Interviewer: The starting design is an 81-residue minibinder against a trafficking protein particle complex subunit from Phaeodactylum tricornutum.

The target sequence is MSQAQSALLLVIVGRNEPLYEANLLASANNSTAAQLQQSETMTRQNYFVTHSALDLVEKAAFTTHSMYLRVVDKVNQQQVSAFLTAGHTKFMLLHGGHRHRHNEDTIRGFFQDLYELYVKVPLNPLRPYDSPIRSDNFNRRVRALANRYFA

The starting binder is MKDFEEFAEYFLKQLRKSRKSFSEEYRELFESSEQLVEHFLKRYRNGKLRSSRIRKRIQEELKIMYEEFKELFEKAEEENQ

Computed backbone of the complex, before any changes:
Amino acid sequence: MSQAQSALLLVIVGRNEPLYEANLLASANNSTAAQLQQSETMTRQNYFVTHSALDLVEKAAFTTHSMYLRVVDKVNQQQVSAFLTAGHTKFMLLHGGHRHRHNEDTIRGFFQDLYELYVKVPLNPLRPYDSPIRSDNFNRRVRALANRYFA
Amino acid sequence: MKDFEEFAEYFLKQLRKSRKSFSEEYRELFESSEQLVEHFLKRYRNGKLRSSRIRKRIQEELKIMYEEFKELFEKAEEENQ
């Protein structure tokens, strides 16, 4: 039985532009050039799947009053979960594969804590709408948060 | 290409045909790619690619994926001769 590669990718998208992208899975070393190339191709596919699920967020938002939209797309034994803020920012998390089973409570908790980190970013007056988040501190805190919930 | 469905069907056919020529090392790559192309073809047929902007991005990405596989498709064809 073939298994999809494990994935843990976070994409934060503003109204029109991505604000932050992170591959949160600790990378196993690839031992050959072919394995490295295949891993890069599959990683690109995973980011693509995650971005493509934005089309489905709008429909999912109509089904709930909660910011947490649950799973909005499924492909390759993987799931895309979404969280939509009042400011129309979307948190998209691609997760799944054989060892990364994550129940809804875990995903919701991660998104809620991520939201708390995120709202502190707009207090920087030098970040206009849809500007990428380039803070090293934010990146470290997001990765630490992901490790706490998904490691 | 204006005919997203025709391209996706062709690409899927090539993936399925060629995967048989490659060892287990490549199996996950082919299976992942097949499932992805199948996924977007299904979304298209079910009317779930609502944004033309996102539909065009998906088509562009599928073309990029196809070019990445083109050498593998050529190798598979050589082995079938």

How does it sit?

Designer: Its second and third helices lie against a helical stretch of the target. Binder L36, F40, I58 and E61 gather around target F48, while binder S32 and S33 hydrogen-bond to target Q45. Binder H39 and R43 reach target D73, and binder E68 forms a salt bridge with target R44. These structures, like every effect on binding discussed here, are computed rather than measured.

Interviewer: What does S32D do in the binder's second helix?

Designer: It ranks worse than the start. Serine hydrogen-bonds to target Q45 and N76. Aspartate keeps the backbone bond to N76 but loses the side-chain bonds, perhaps because a carboxylate cannot donate a hydrogen as a hydroxyl does. Serine stays.

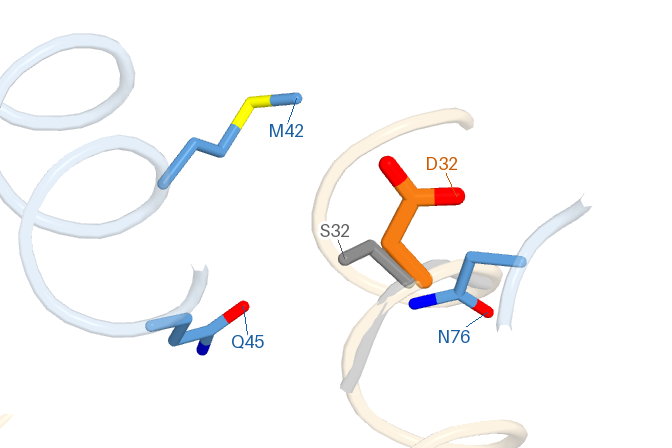
S32D beside target M42, Q45 and N76, with the old side chain gray, the new one orange and target residues blue. Only one of the repeated predictions is pictured each time, with dashes for its possible hydrogen bonds; the text counts only contacts that most of the models share.

Interviewer: What about L36F with E68K?

Designer: That candidate is a better predicted binder, and both mutations carry forward. Phenylalanine meets the same target residues as leucine, Q45, F48 and V49, with a broader surface. In the third helix, lysine replaces the salt bridge to target R44 with a nearby like charge. Improved packing may outweigh that repulsion, but neither mutation is tested alone.

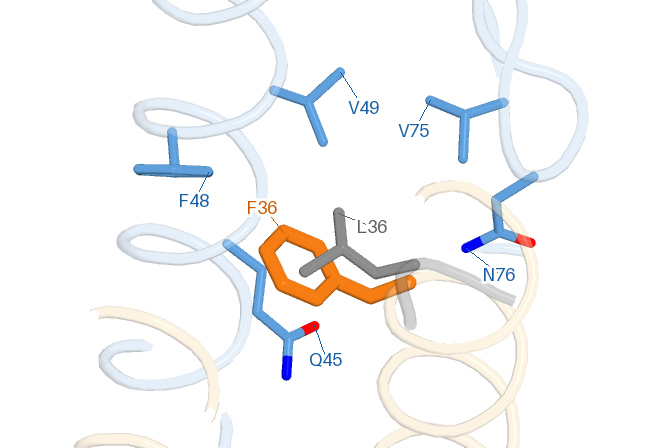
L36F among target Q45, F48, V49, V75 and N76.

Interviewer: And adding E25L and K68R to that design?

Designer: The pair ranks far worse and is dropped. Binder E25, in the second helix, only grazes target A34, Q35 and Q38, and leucine removes its charge. Arginine at 68 remains positive, like neighboring target R44. The candidate cannot be placed reliably, so its contacts are unknown.

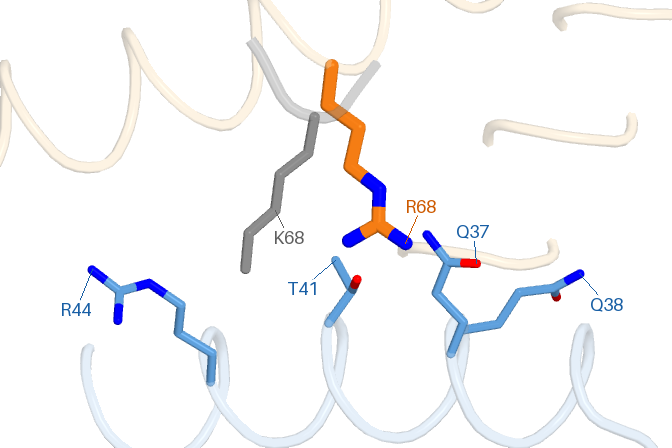
K68R, overlaid on the earlier design's pose, with target Q37, Q38, T41 and R44.

Interviewer: How do F40L and I64V fare together?

Designer: They give a poorer predicted binder, so neither is kept. Binder F40 lies against target F48, V49 and S52, whereas leucine reaches only F48. Valine at 64 makes closer contact with target R44 than isoleucine does. Lost aromatic coverage is a plausible cost, though the two effects are not separated.

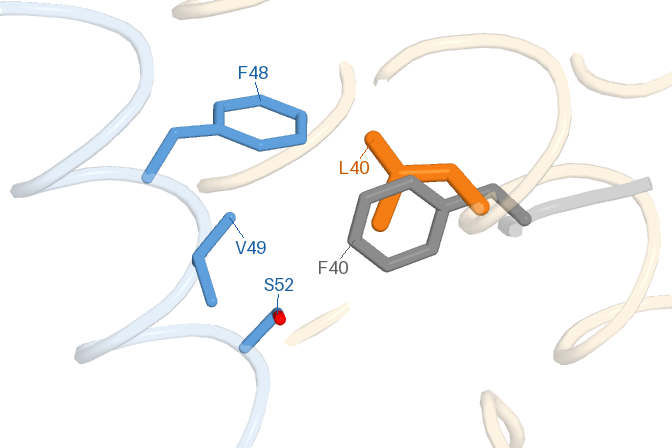
F40L with target F48, V49 and S52.

Interviewer: What happens with S33A?

Designer: It is predicted to destabilize the complex greatly. This second-helix serine hydrogen-bonds to target Q45, which alanine hardly reaches. Neighboring binder S32 loses its bond to Q45 too, suggesting that the S33 hydroxyl helps align this whole turn. It is retained.

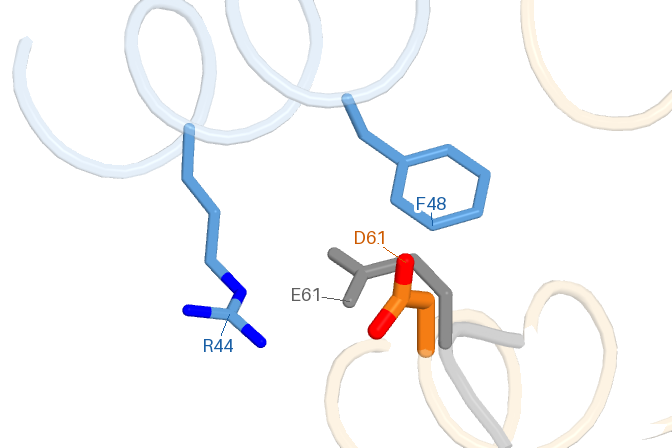
S33A next to target Q45.

Interviewer: And E25R combined with E61D?

Designer: That is a much poorer predicted binder, and it is set aside. One mutation reverses the charge at the binder's peripheral position 25. The other shortens a third-helix glutamate that forms a salt bridge with target R44 and rests against target F48. No dependable arrangement emerges to show which matters.

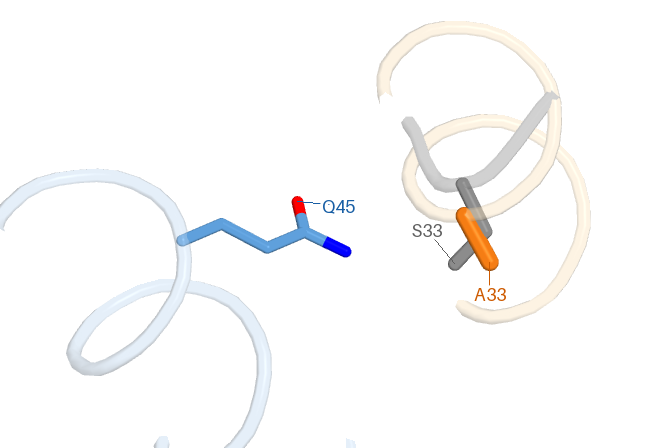
E61D, superimposed on the earlier design's pose, with target R44 and F48.

Interviewer: What does E61D do alone?

Designer: It ranks far worse than the best design so far. Aspartate still touches target F48 but loses the salt bridge and packing with target R44. The charge is unchanged, so the likely problem is reach, aspartate being a methylene shorter. This mutation could account for the preceding result, leaving the effect of E25R unknown.

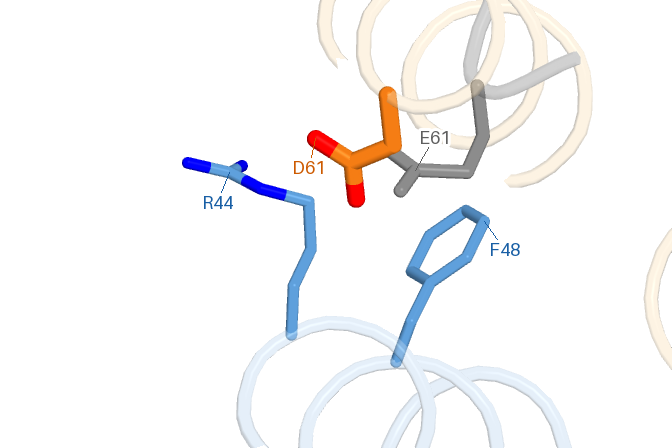
E61D beside target R44 and F48.

Interviewer: What about R57F, in the third helix?

Designer: It ranks about the same and is not adopted. Arginine skims target F48 and H51, while phenylalanine settles against both. Elsewhere, binder F40 loses contact with target F48, and binder M65 with target Q45, so gains and losses may cancel.

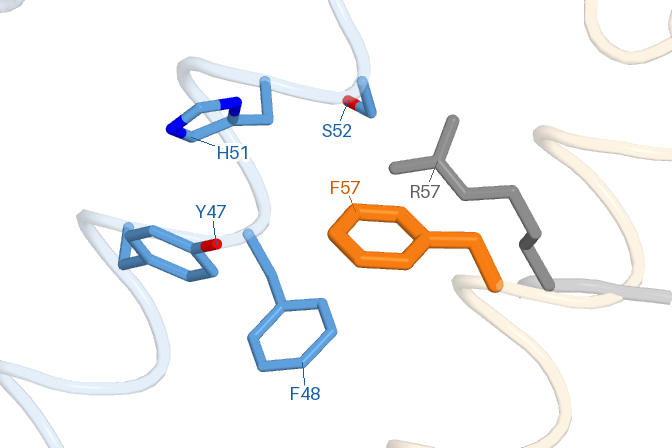
R57F with target Y47, F48, H51 and S52.

Interviewer: And E25L by itself?

Designer: It is a far poorer predicted binder, with no reliable placement, so this mutation is damaging even without K68R. The glutamate's faint contacts with target A34, Q35 and Q38 do not explain such a large effect. Binder E25 stays.

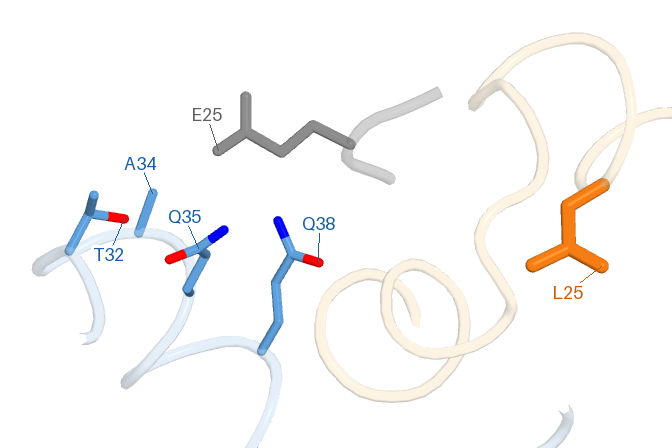
E25L, laid over the earlier design's pose, with target T32, A34, Q35 and Q38.

Interviewer: How does I64Y fare?

Designer: It is predicted to stabilize the complex, and joins L36F and E68K in the best design so far. Isoleucine at this third-helix position scarcely reaches target R44, whereas tyrosine lies against it. An aromatic ring is a good partner for arginine's flat, charged end, which may explain the gain. Binder H39 also picks up a hydrogen bond to the backbone of target K74.

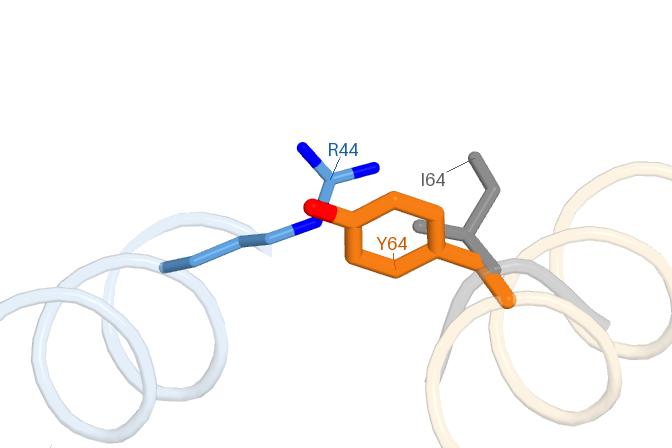
I64Y next to target R44.

Interviewer: What comes of H39T with R43L?

Designer: The candidate ranks far worse, and both second-helix residues stay. Binder H39 hydrogen-bonds to target D73 and the K74 backbone, and touches V75. Binder R43 forms a salt bridge with target D73, hydrogen-bonds to S52 and leans on L56. The variant has no trustworthy pose. A short threonine and a nonpolar leucine probably cannot sustain that network, though their separate costs are unknown.

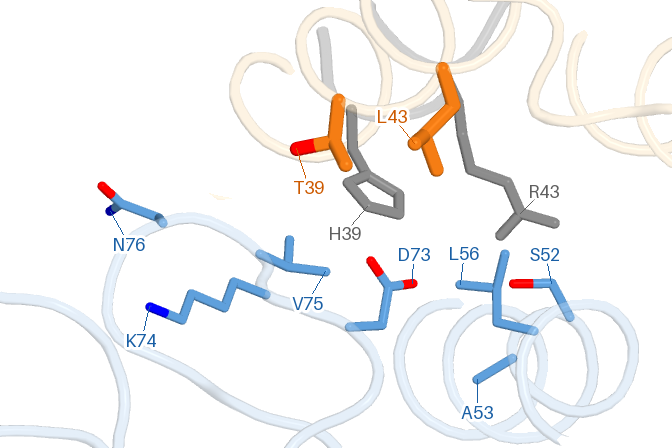
R43L and H39T, overlaid on the earlier design's pose, with target S52, A53, L56, D73, K74, V75 and N76.

Interviewer: And N46R, further along that helix?

Designer: Predicted binding is essentially unchanged. Neither asparagine nor arginine makes lasting contact with the target, so the added charge appears to have no partner. The mutation is left out.

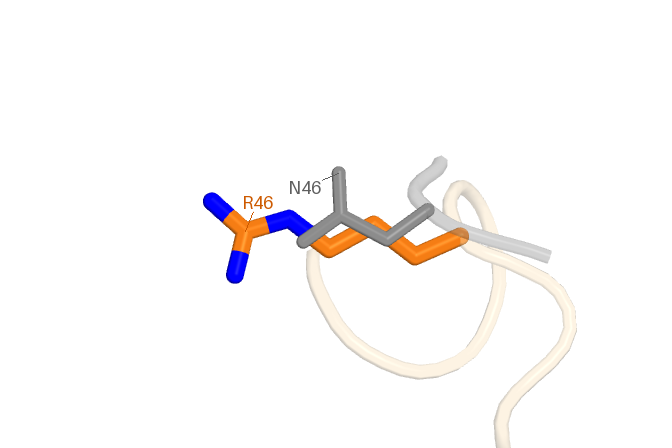
N46R, with no target residue near enough to be drawn.

Interviewer: What does E28Q do?

Designer: It ranks roughly level with the best design so far, which stands. The second-helix glutamate rests against target M42, while glutamine only brushes target Q38 and M42. Neither the charge nor that packing seems essential.

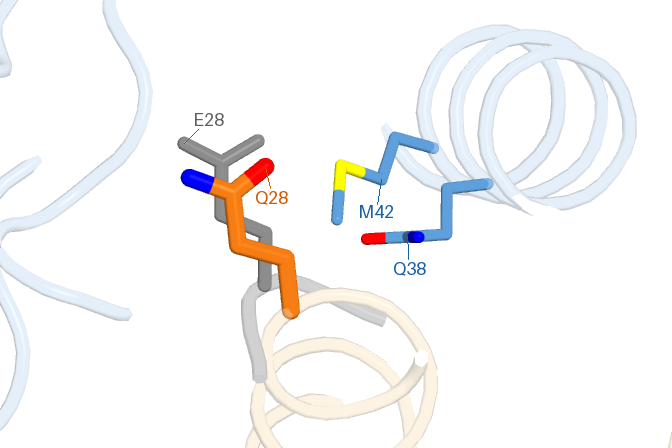
E28Q beside target Q38 and M42.

Interviewer: How about E61K?

Designer: It is predicted to destabilize the complex severely and is discarded. Glutamate pairs with target R44 and touches target F48, while the lysine variant finds no convincing placement. Putting a positive charge where the arginine had a negative partner is the likely cause.

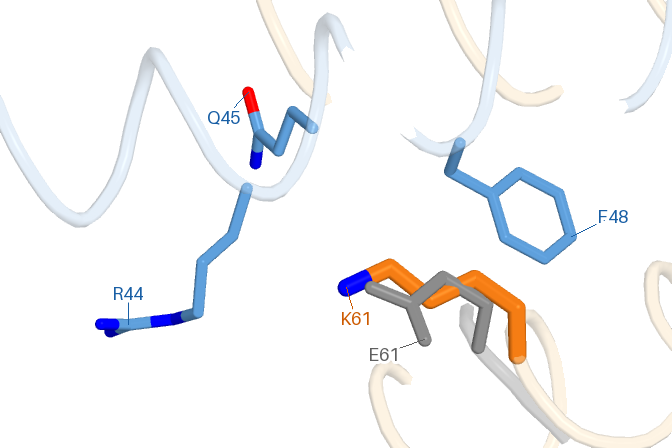
E61K with target R44, Q45 and F48.

Interviewer: And I58M, in the third helix?

Designer: The ranking hardly moves, so isoleucine remains. Both side chains sit against target F48, suggesting that this spot accepts either a branched or a flexible hydrophobic residue.

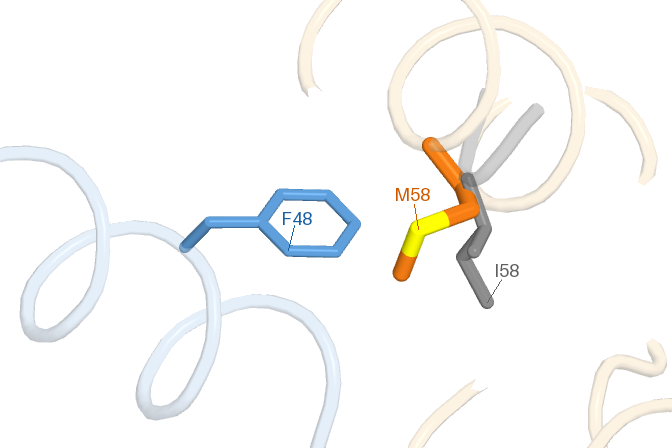
I58M next to target F48.

Interviewer: What happens with E61N?

Designer: It gives a much poorer predicted binder. Asparagine touches target R44 and F48, but a neutral hydrogen bond replaces the salt bridge to R44. Taken with aspartate and lysine, this suggests that binder position 61 needs both negative charge and sufficient length. Glutamate stays.

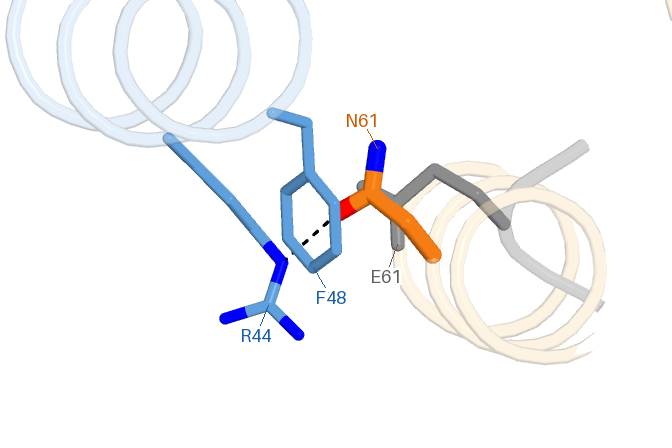
E61N beside target R44 and F48.

Interviewer: What about Y26F?

Designer: It ranks worse and is not kept. The second-helix tyrosine lies against target Q38, which phenylalanine only grazes. The hydroxyl may help seat the ring beside that polar side chain, although no hydrogen bond is evident.

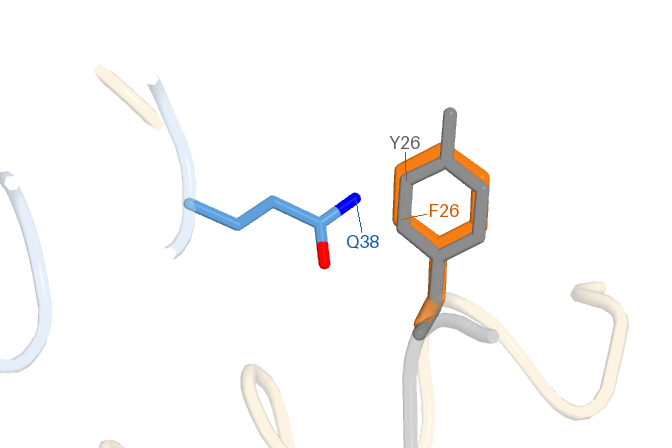
Y26F next to target Q38.

Interviewer: How does E31S fare, in the same helix?

Designer: It is a poorer predicted binder, so glutamate is retained. In the best design so far, binder E31 lightly touches target Q3, while serine holds no persistent contact. Reach toward the target's N-terminus might matter, but so faint a contact explains little.

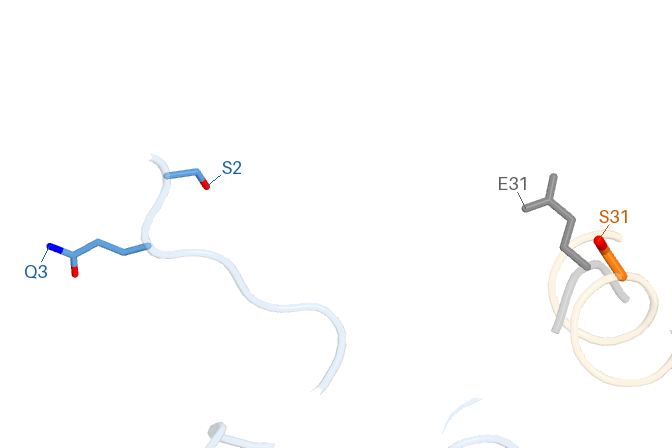
E31S with target S2 and Q3.

Interviewer: And K48T, in the loop between the binder's second and third helices?

Designer: It ranks better and is carried forward. Lysine has no stable target contact in the preceding best design, whereas threonine nestles against target L56. Its compact, methyl-bearing side chain plausibly suits that hydrophobic neighbor. Binder Q35 also gains a hydrogen bond to the backbone of target N76, though some contacts elsewhere are lost.

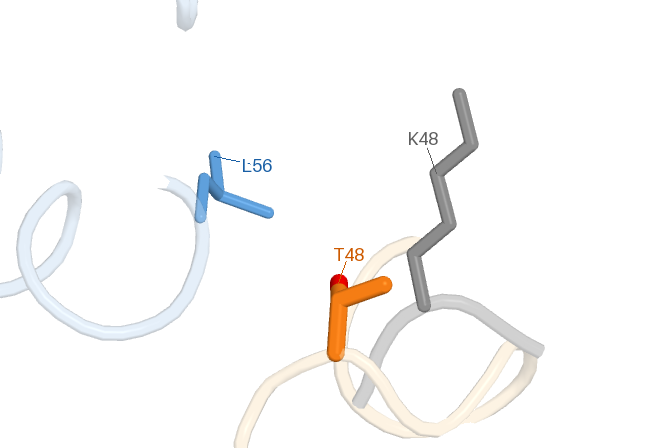
K48T beside target L56.

Interviewer: Which design is best overall?

Designer: The one carrying L36F, K48T, I64Y and E68K. It is a far better predicted binder than the start, and its interface is modelled with confidence.

Its sequence is MKDFEEFAEYFLKQLRKSRKSFSEEYRELFESSEQFVEHFLKRYRNGTLRSSRIRKRIQEELKYMYEKFKELFEKAEEENQ

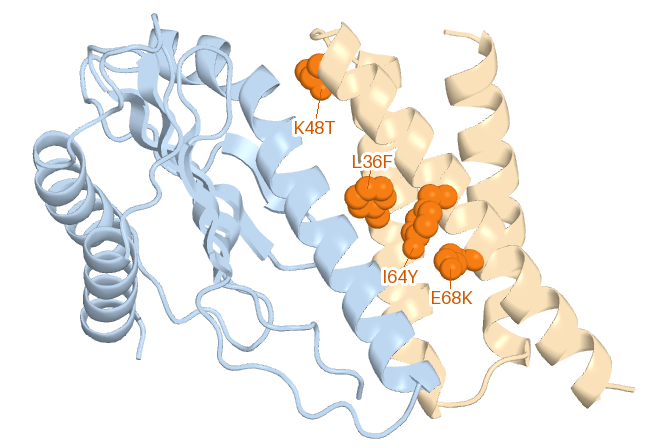
The whole final complex, with the target pale blue, the binder pale orange and side chains that differ from the start as orange spheres.

Interviewer: What does this target want from a binder?

Designer: The predictions favor a hydrophobic center surrounded by well-matched polar groups. Binder F36 and F40, with isoleucine or methionine at 58, cover the patch around target F48 and V49, though the evidence for both phenylalanines comes from paired mutations. Target Q45 and N76 are best served by small hydroxyl side chains, binder S32 and S33. Target R44 favors a full-length glutamate at binder 61 and a tyrosine at 64. Binder H39 and R43 supply polar partners for target D73 and S52, while threonine at binder 48 meets target L56.

The predictions argue against shortening, neutralizing or reversing the charge of binder E61, removing the hydroxyls at 26, 32 or 33, or stripping H39 and R43 together. The binder's edges also deserve care: E25 and E31 can look scarcely involved, yet leucine at 25 and serine at 31 each weaken predicted binding.